Designing a minibinder against a Spirosoma YCII-related protein

The target was a YCII-related domain-containing protein from Spirosoma, and the sequence used may cover just one domain of it. Every structure and outcome described here was computed, and none has been tested experimentally.

Target sequence: MQYIIHAYDHTDPDALDRRMAARPAHFTYVSQLKEKGQFLLGGALLDPAGKMIGSMLMLNMETEDQLNEYLKNDPYIVQGVWDTIDVKPFRQANV

Starting binder, 87 residues: LLEKFVALVKRLIRKFYREFSGEGLSEFQLEFKVRQRVFRDVFRRIKRLVERSGSSSREEQELLLRLLWQPFSKIINRLLDEFFSSR

Structure prediction before any mutation:
């Protein structure tokens, strides 16, 4: 099952610094997911000035347990980068 | 110093748990919100401590903050996990 994640950072003055502190660990973790075929696509959501304010990820999980493991381990979750998270089952269009 | 840090984190966990527990959130959403708010507040406090250090350059402050944040993050997550596993 594919899942799409939309997550938004906090809006306090320190939000970007928290993201940047966690970002190396996040890239390492997502690279490990990519090697397992569990990460398909993702990146930063930007405001109009190009500042990072959130994330989008598209995941490929064979079981709900794999999704739950992701939600317990992503450095952007376990180091407090994201304020909100929305997770939806997803079907990519054939175009 | 560690005892004071642990006491602070436990106090913040209880504060935010109480704040959000009446909002009809799922167990996942409640734990997520509490975790994110605790991390936000603790990060600000650690950043303030780094800014008060003898380091004046932004590059030195960013490096020190990155190095300190990893072990503190592990402690915070352990305390959060203990709190929610006991509920």
């Amino acid at each position: 099952m594919q899942y799409i994640i939309h997550a938004y950072d906090h809006t306090d003055p320190d939000a970007l610094d928290r993201r940047m502190a966690a970002r190396p660990a996040h890239f390492t973790y997502v690279s490990q997911l990519k090697e397992k075929g569990q990460f398909l696509l993702g990146g930063a959501l930007l405001d109009p000035a190009g500042k990072m304010i959130g994330s989008m990820l598209m995941l490929n999980m064979e079981t709900e347990d794999q999704l739950n493991e992701y939600l317990k381990n992503d450095p952007y979750i376990v180091q407090g980068v994201w304020d909100t998270i929305d997770v939806k089952p997803f079907r990519q269009a054939n175009v | 110093l560690l005892e004071k840090f642990v006491a602070l984190v436990k106090r913040l966990i209880r504060k935010f748990y109480r704040e959000f527990s009446g909002e009809g959130l799922s167990e996942f959403q409640l734990e997520f919100k509490v975790r994110q708010r605790v991390f936000r507040d603790v990060f600000r406090r650690i950043k303030r401590l780094v800014e008060r250090s003898g380091s004046s350059s932004r590059e030195e402050q960013e490096l020190l903050l990155r190095l300190l944040w990893q072990p503190f993050s592990k402690i915070i997550n352990r305390l959060l996990d203990e709190f929610f596993s006991s509920r």

The site took in a charged helical stretch of the target around Asp14, Asp17 and Arg18, a second stretch from Ile77 to Gly80, and a strand carrying Ile85. The binder met it with its second and third helices. Each step mutated the best binder so far, called the parent.

The first step was Phe43→Asn, and with it in place the binder was predicted to underperform the parent by a wide margin. In the binder's second helix, Phe43 had rested against target Asp14, Asp17, Arg18 and Ala21. The variant had no reliable pose. Even charged side chains have carbon stems that a ring can cover, and a small, polar asparagine probably could not replace that packing.

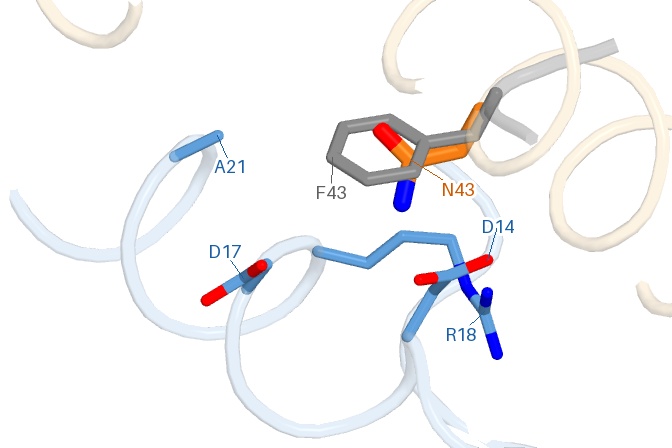
Phe43→Asn overlaid on the parent's pose near target Asp14, Asp17, Arg18 and Ala21, with the old side chain gray, the new one orange and target residues blue. The close-ups each come from a single predicted structure, whose polar contacts are dashed; a bond that most other predictions lack is treated as absent in the text.

Phe43→Tyr was a large predicted loss for binding, again without a dependable pose. Tyrosine keeps the ring and adds only a hydroxyl, so the patch around target Arg18 and Ala21 seemed to need a ring with a nonpolar tip.

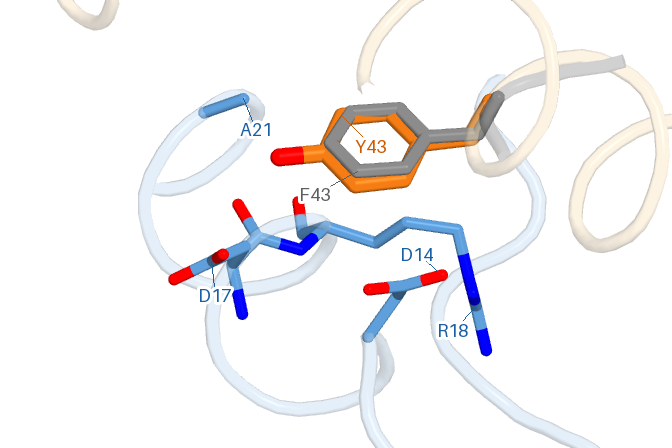
Phe43→Tyr overlaid on the parent's pose, with target Asp14, Asp17, Arg18 and Ala21.

With the parent as the baseline, Arg40→Asp sharply lowered predicted affinity. Binder Arg40, a turn from Phe43, had lain against target Asp12 and Arg18, whereas the variant could not be placed with confidence. Aspartate shortened the side chain and reversed its charge beside an acidic residue, and either could have hurt.

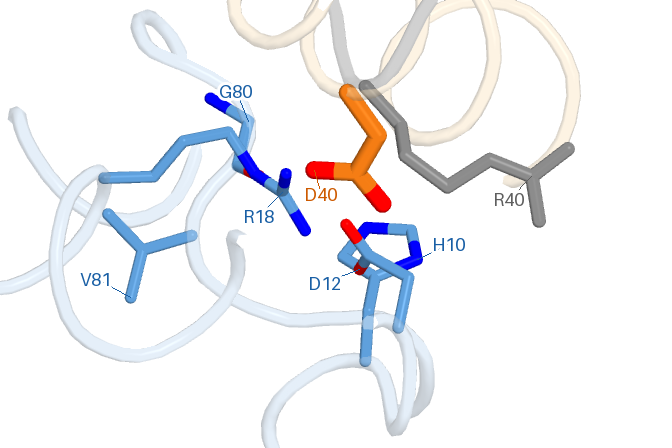
Arg40→Asp overlaid on the parent's pose, with target His10, Asp12, Arg18, Gly80 and Val81.

With Arg37→His, Arg66→Ile and Gln70→Ser in place, the binder appeared in the prediction to fall far below the parent. Arg37 had made no persistent contact, but in the binder's third helix Arg66 had touched target Pro24 and Gln70 had hydrogen-bonded to target Gln79. No trustworthy pose emerged. The shorter replacements may have lacked the reach, though no single mutation could be blamed.

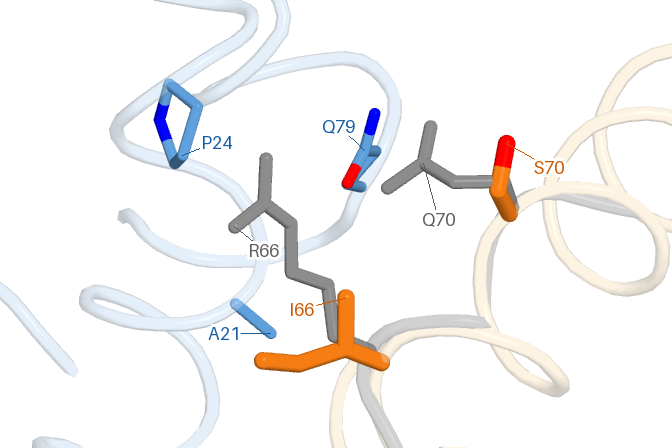
Arg66→Ile and Gln70→Ser overlaid on the parent's pose, with target Ala21, Pro24 and Gln79.

Phe39→Ala was a predicted gain for binding. The binder's ring had covered target Val78, Gln79 and Gly80, while alanine only grazed Gly80. Along the same helix, binder Gln36 exchanged its hydrogen bond to the target's Ile77 backbone for one between its own backbone and target His10. Binder Gln29 gained a hydrogen bond to the target's Ile85 backbone, and binder Arg37 formed a salt bridge with target Asp83. The ring may have been propping the helix away from a better fit. This variant became the parent.

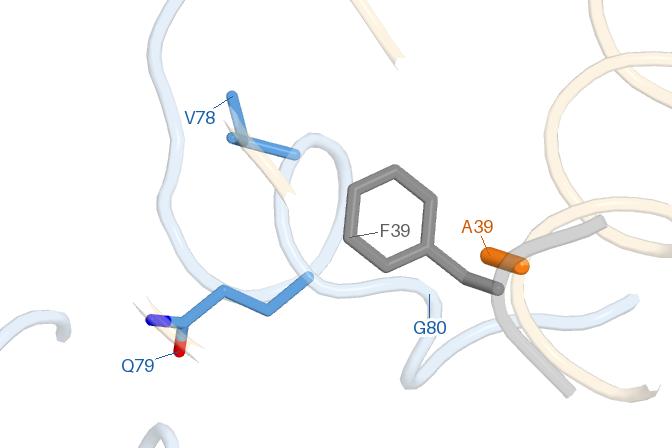
Phe39→Ala with target Val78, Gln79 and Gly80.

Against that new baseline, Phe28→Tyr greatly lowered predicted affinity. Binder Phe28, toward the start of the second helix, had nestled against target Leu71 and Ile85, and the variant had no reliable pose. In this parent's arrangement, the hydroxyl may have lacked a partner among those nonpolar side chains.

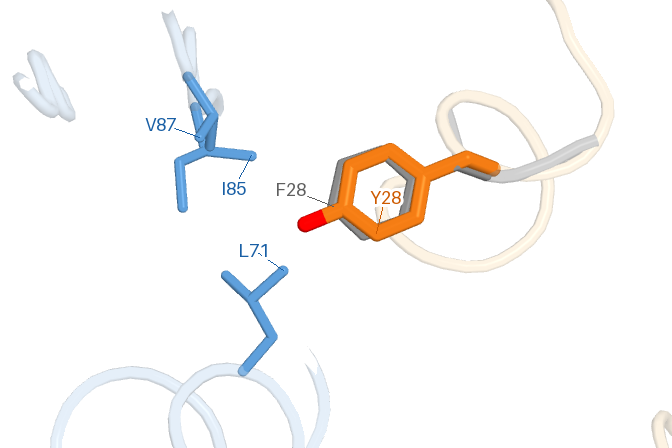
Phe28→Tyr overlaid on the parent's pose, with target Leu71, Ile85 and Val87.

With Phe28→Trp, Gln29→Tyr and Asn77→Glu in place, the binder was predicted to underperform the parent badly. It adopted a different pose. Trp28 left target Ile85, spread across Glu64, Leu67, Leu71 and Val87, and hydrogen-bonded to Asn68. Tyr29 bonded to target Asp86 instead of the Ile85 backbone. In the third helix, Glu77 gave up asparagine's packing and backbone hydrogen bond at target Val78 for a salt bridge with Lys72. These plausible new contacts apparently did not make up for leaving the old arrangement.

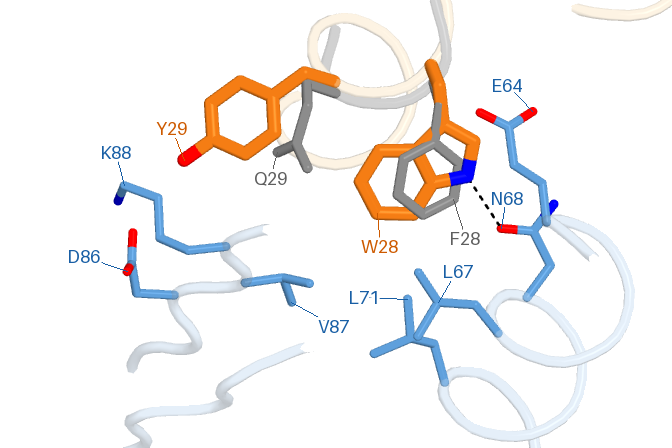
Phe28→Trp and Gln29→Tyr, with the old binder overlaid on the new pose, near target Glu64, Leu67, Asn68, Leu71, Asp86, Val87 and Lys88.

Gln36→Ser was a computed gain for binding. Binder Gln36 had leaned on target Trp82 and hydrogen-bonded to its backbone, while reaching target His10 through its own backbone. Serine kept the Trp82 backbone bond and bonded to His10 with its side chain. Binder Phe32 now packed against Trp82, Gln70 gained a bond to the target's Ala21 backbone, and Trp69 switched from the backbone of target Gln79 to its side chain. A short polar residue seemed to satisfy this spot with less crowding, and Ser36 joined Ala39 in the parent.

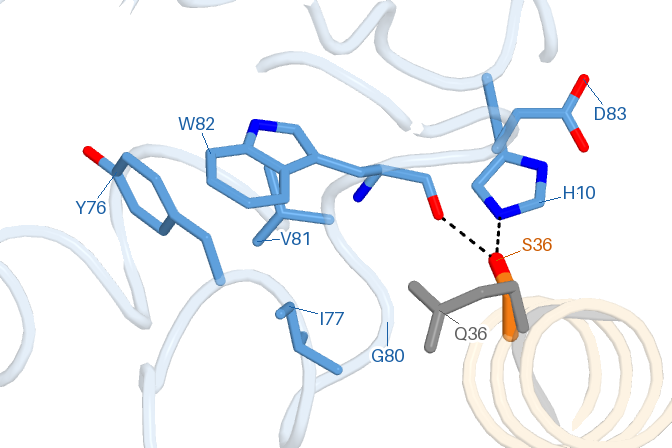
Gln36→Ser with target His10, Tyr76, Ile77, Gly80, Val81, Trp82 and Asp83.

Relative to the parent, Lys47→Met kept predicted affinity near baseline. Binder Lys47, a turn beyond Phe43, had formed salt bridges with target Asp14 and Asp17. Methionine simply packed against them, while binder Arg58 picked up a salt bridge to Asp17, which may have compensated. The parent kept its lysine.

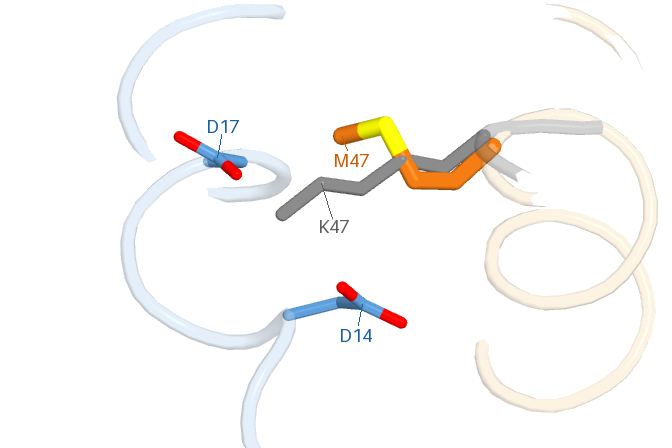
Lys47→Met with target Asp14 and Asp17.

With Ser36→Ala, Gln70→His and Asn77→Glu in place, the modelled binder fell far short of the parent. The pose changed. Ala36 lacked serine's bonds to target His10 and Trp82 and lay against Gln79 instead. His70 made no lasting contact where glutamine had bonded to target Ala21 and Gln79, and Glu77 moved from target Val78 to Pro24 and Thr28. The lost hydrogen bonds had probably helped position the binder, but their separate roles were not resolved.

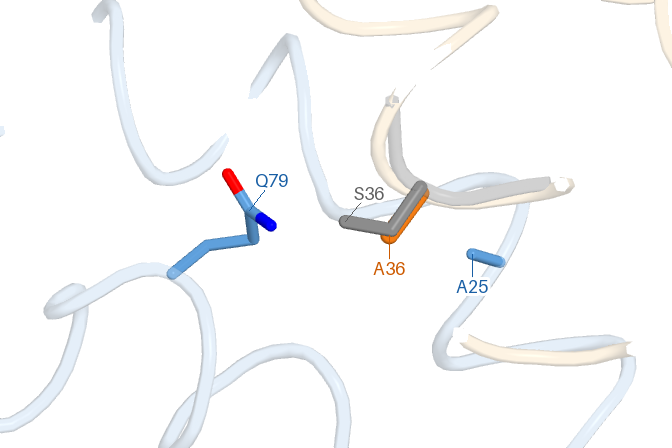
Ser36→Ala, with the old binder overlaid on the new pose, near target Ala25 and Gln79.

Arg40→His was a large predicted loss for binding. In this parent, Arg40 lay along target His10, Asp12 and Arg18. Histidine still touched His10 and Arg18 and even hydrogen-bonded to Asp12, although binder Arg37 lost its salt bridge to target Asp83. The contacts alone hardly explained so big a drop. Histidine is shorter and mostly uncharged, which may have mattered.

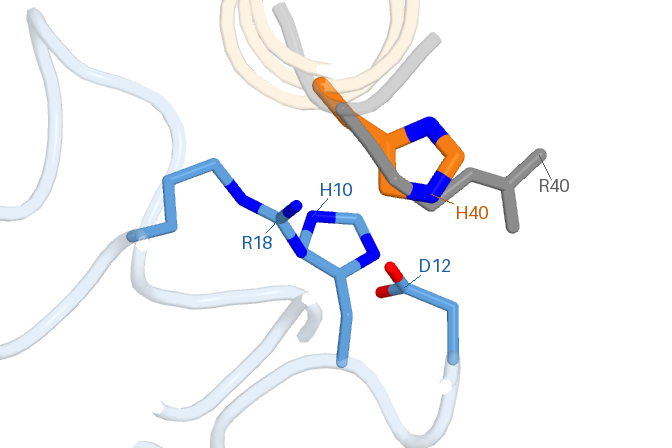
Arg40→His with target His10, Asp12 and Arg18.

With the same baseline, Arg40→Tyr steeply lowered computed affinity. Tyrosine kept arginine's neighbours, but the pose shifted, breaking the links from binder Arg37 to target Asp83 and from binder Gln70 to the target's Ala21 backbone. Together with the aspartate and histidine results, this suggested a need for a long, flexible, positive side chain near target Asp12.

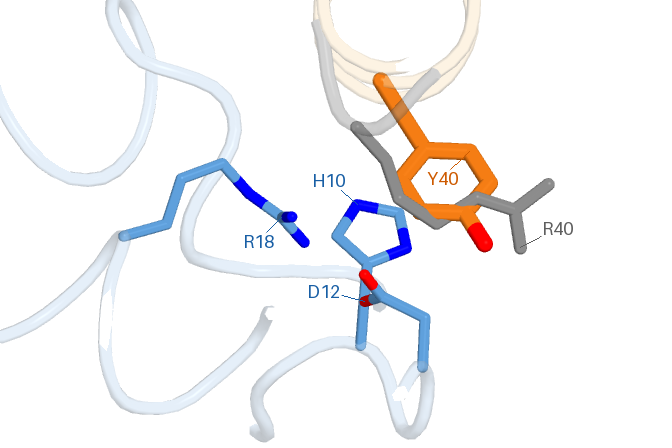
Arg40→Tyr with target His10, Asp12 and Arg18.

With Phe32→Leu in place, the binder was predicted to roughly match the parent. Binder Phe32 had spanned target Ile77, Trp82, Asp83, Thr84 and Ile85. Leucine kept Ile77 but otherwise turned to Leu71 and Lys72, and binder Phe28 moved from target Ile85 toward Asn68 and Lys72. Binder Arg35 came near the like-charged Lys72, the Arg37 salt bridge disappeared, and binder Phe43 lost target Asp17. The new packing seemed to offset these costs, but the parent retained Phe32.

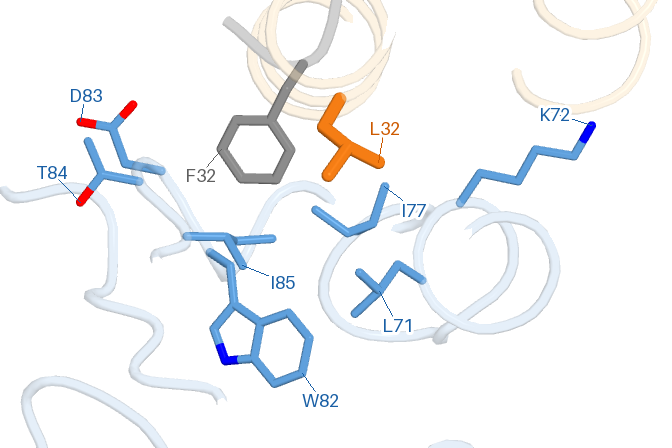
Phe32→Leu with target Leu71, Lys72, Ile77, Trp82, Asp83, Thr84 and Ile85.

The combination of Phe32→Leu, Arg37→Gln and Arg44→Glu was a predicted loss for binding. Leu32 sat much as before, also reaching target Ile85. Gln37 only brushed target His10, and binder Lys33 took over the salt bridge to target Asp83. Arg44 had formed salt bridges with target Asp12 and Asp14, whereas Glu44 made no stable contact. Since leucine alone had been neutral, placing an acid by this acidic patch was a likely cause, though it was not tested separately.

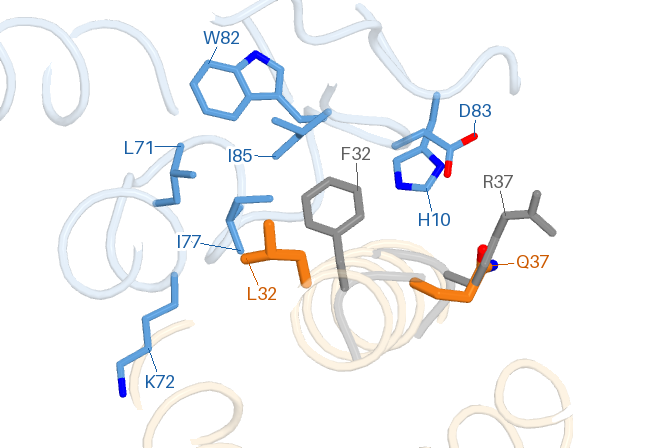
Phe32→Leu and Arg37→Gln with target His10, Leu71, Lys72, Ile77, Trp82, Asp83 and Ile85.

Compared with the parent, Arg40→Gln, Phe43→Tyr and Arg44→Lys greatly lowered predicted affinity. Gln40 kept arginine's neighbours without its charge, Tyr43 held target Asp14 and Arg18 but lost Asp17, and Lys44, although positive, did not sustain the salt bridges to target Asp12 and Asp14. The binder also lost Arg37's salt bridge and Trp69's bond to target Gln79. The result agreed with earlier losses at positions 40 and 43 without isolating either.

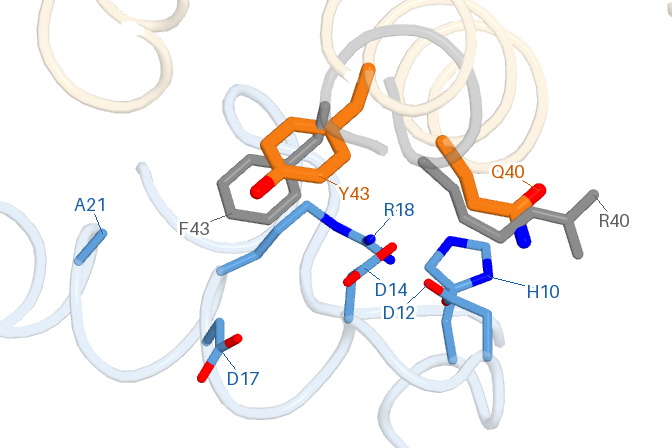
Arg40→Gln and Phe43→Tyr with target His10, Asp12, Asp14, Asp17, Arg18 and Ala21.

With Ala39→Val in place, the binder was expected to underperform the parent. Alanine had only skimmed target Arg18, Gln79 and Gly80. Valine pressed against Gln79 and Gly80, and binder Trp69 lost its hydrogen bond to Gln79. As with phenylalanine, more contact here went with a poorer prediction, suggesting that there was room for little more than a methyl group.

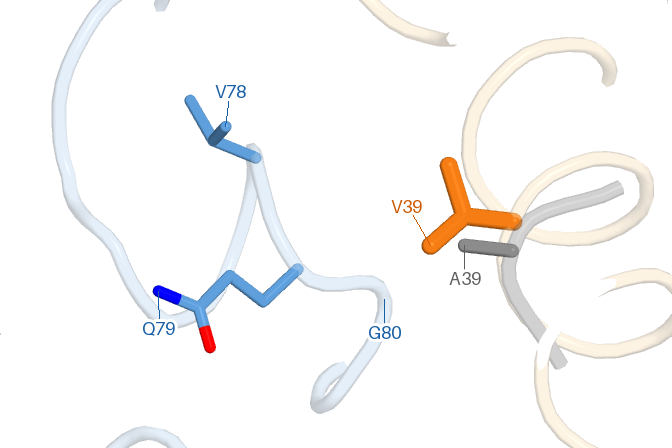
Ala39→Val with target Val78, Gln79 and Gly80.

Phe28→Tyr, Asn77→Lys and Leu79→Lys together were a predicted gain for binding. Tyr28 kept target Leu71, moved from Ile85 to Val87, and hydrogen-bonded to the Val87 backbone. Lys77 retained the contact with target Val78 and added packing and a hydrogen bond at Asn73. Binder position 79 had no persistent target contact before or after. Binder Arg35 and Ala39 settled against target Lys72 and Gln79, respectively, while Arg37's salt bridge was lost, as was an unfavorable approach of binder Glu62 to target Asp17. Tyr28 had fared badly alone in an earlier parent, so its effect may have depended on Ser36 or the new lysines. No one mutation could take the credit, and all three were carried forward.

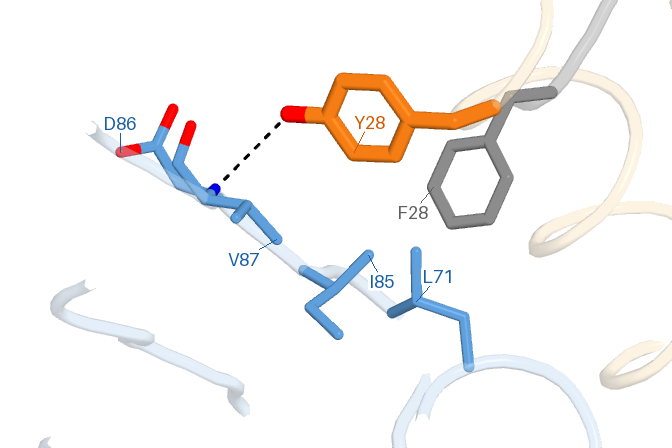
Phe28→Tyr with target Leu71, Ile85, Asp86 and Val87.

With this parent as the baseline, Gln29→Asn, Arg37→His and Arg40→Ile sharply lowered predicted affinity. Binder Gln29 had bonded to the target's Ile85 backbone, Arg37 had just grazed target His10, and Arg40 had lain across target His10, Asp12 and Arg18. The variant had no credible pose. Earlier steps made the loss of Arg40 a likely contributor, though the shorter Asn29 might also have fallen short of the strand.

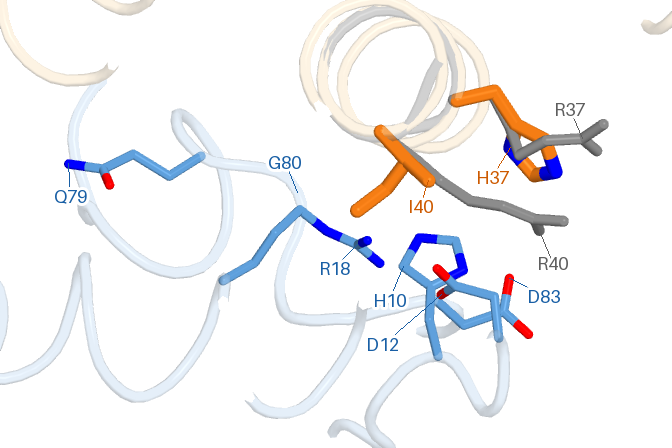
Arg40→Ile and Arg37→His overlaid on the parent's pose, with target His10, Asp12, Arg18, Gln79, Gly80 and Asp83.

The best design therefore carried Phe28→Tyr, Gln36→Ser, Phe39→Ala, Asn77→Lys and Leu79→Lys. It was predicted to bind far better than the starting binder, and its interface was modelled with confidence.

Final binder: LLEKFVALVKRLIRKFYREFSGEGLSEYQLEFKVRSRVARDVFRRIKRLVERSGSSSREEQELLLRLLWQPFSKIIKRKLDEFFSSR

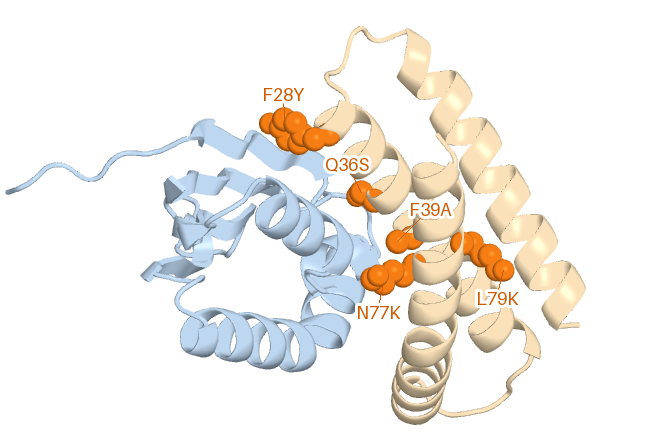
The whole final complex, with the target pale blue, the binder pale orange and the side chains that differ from the start shown as orange spheres.

The predictions favored a binder whose second helix carried most of the interface. They favored arginine at binder position 40 across target His10, Asp12 and Arg18, and phenylalanine at 43 over target Asp14, Asp17 and Arg18; every replacement tried at either position fared far worse. The middle of the helix did best with small residues: serine at 36, bonding to target His10 and the Trp82 backbone, and alanine at 39, beside target Gln79. Binder position 32 accepted either hydrophobic residue tried near target Ile77, and position 47 tolerated losing its charge.

With less direct evidence, the predictions also favored binder Gln29 and, in the final context, Tyr28 bonding to the target strand's backbone. In the third helix, they favored Trp69 and Gln70 bonding to target Gln79, and Lys77 reaching target Asn73 and Val78. They argued against bulk at binder position 39 and, more tentatively, against acids at 44 or 77. They also cautioned against judging a mutation by its added contacts, which repeatedly accompanied weaker predicted binding when the surrounding fit was disturbed.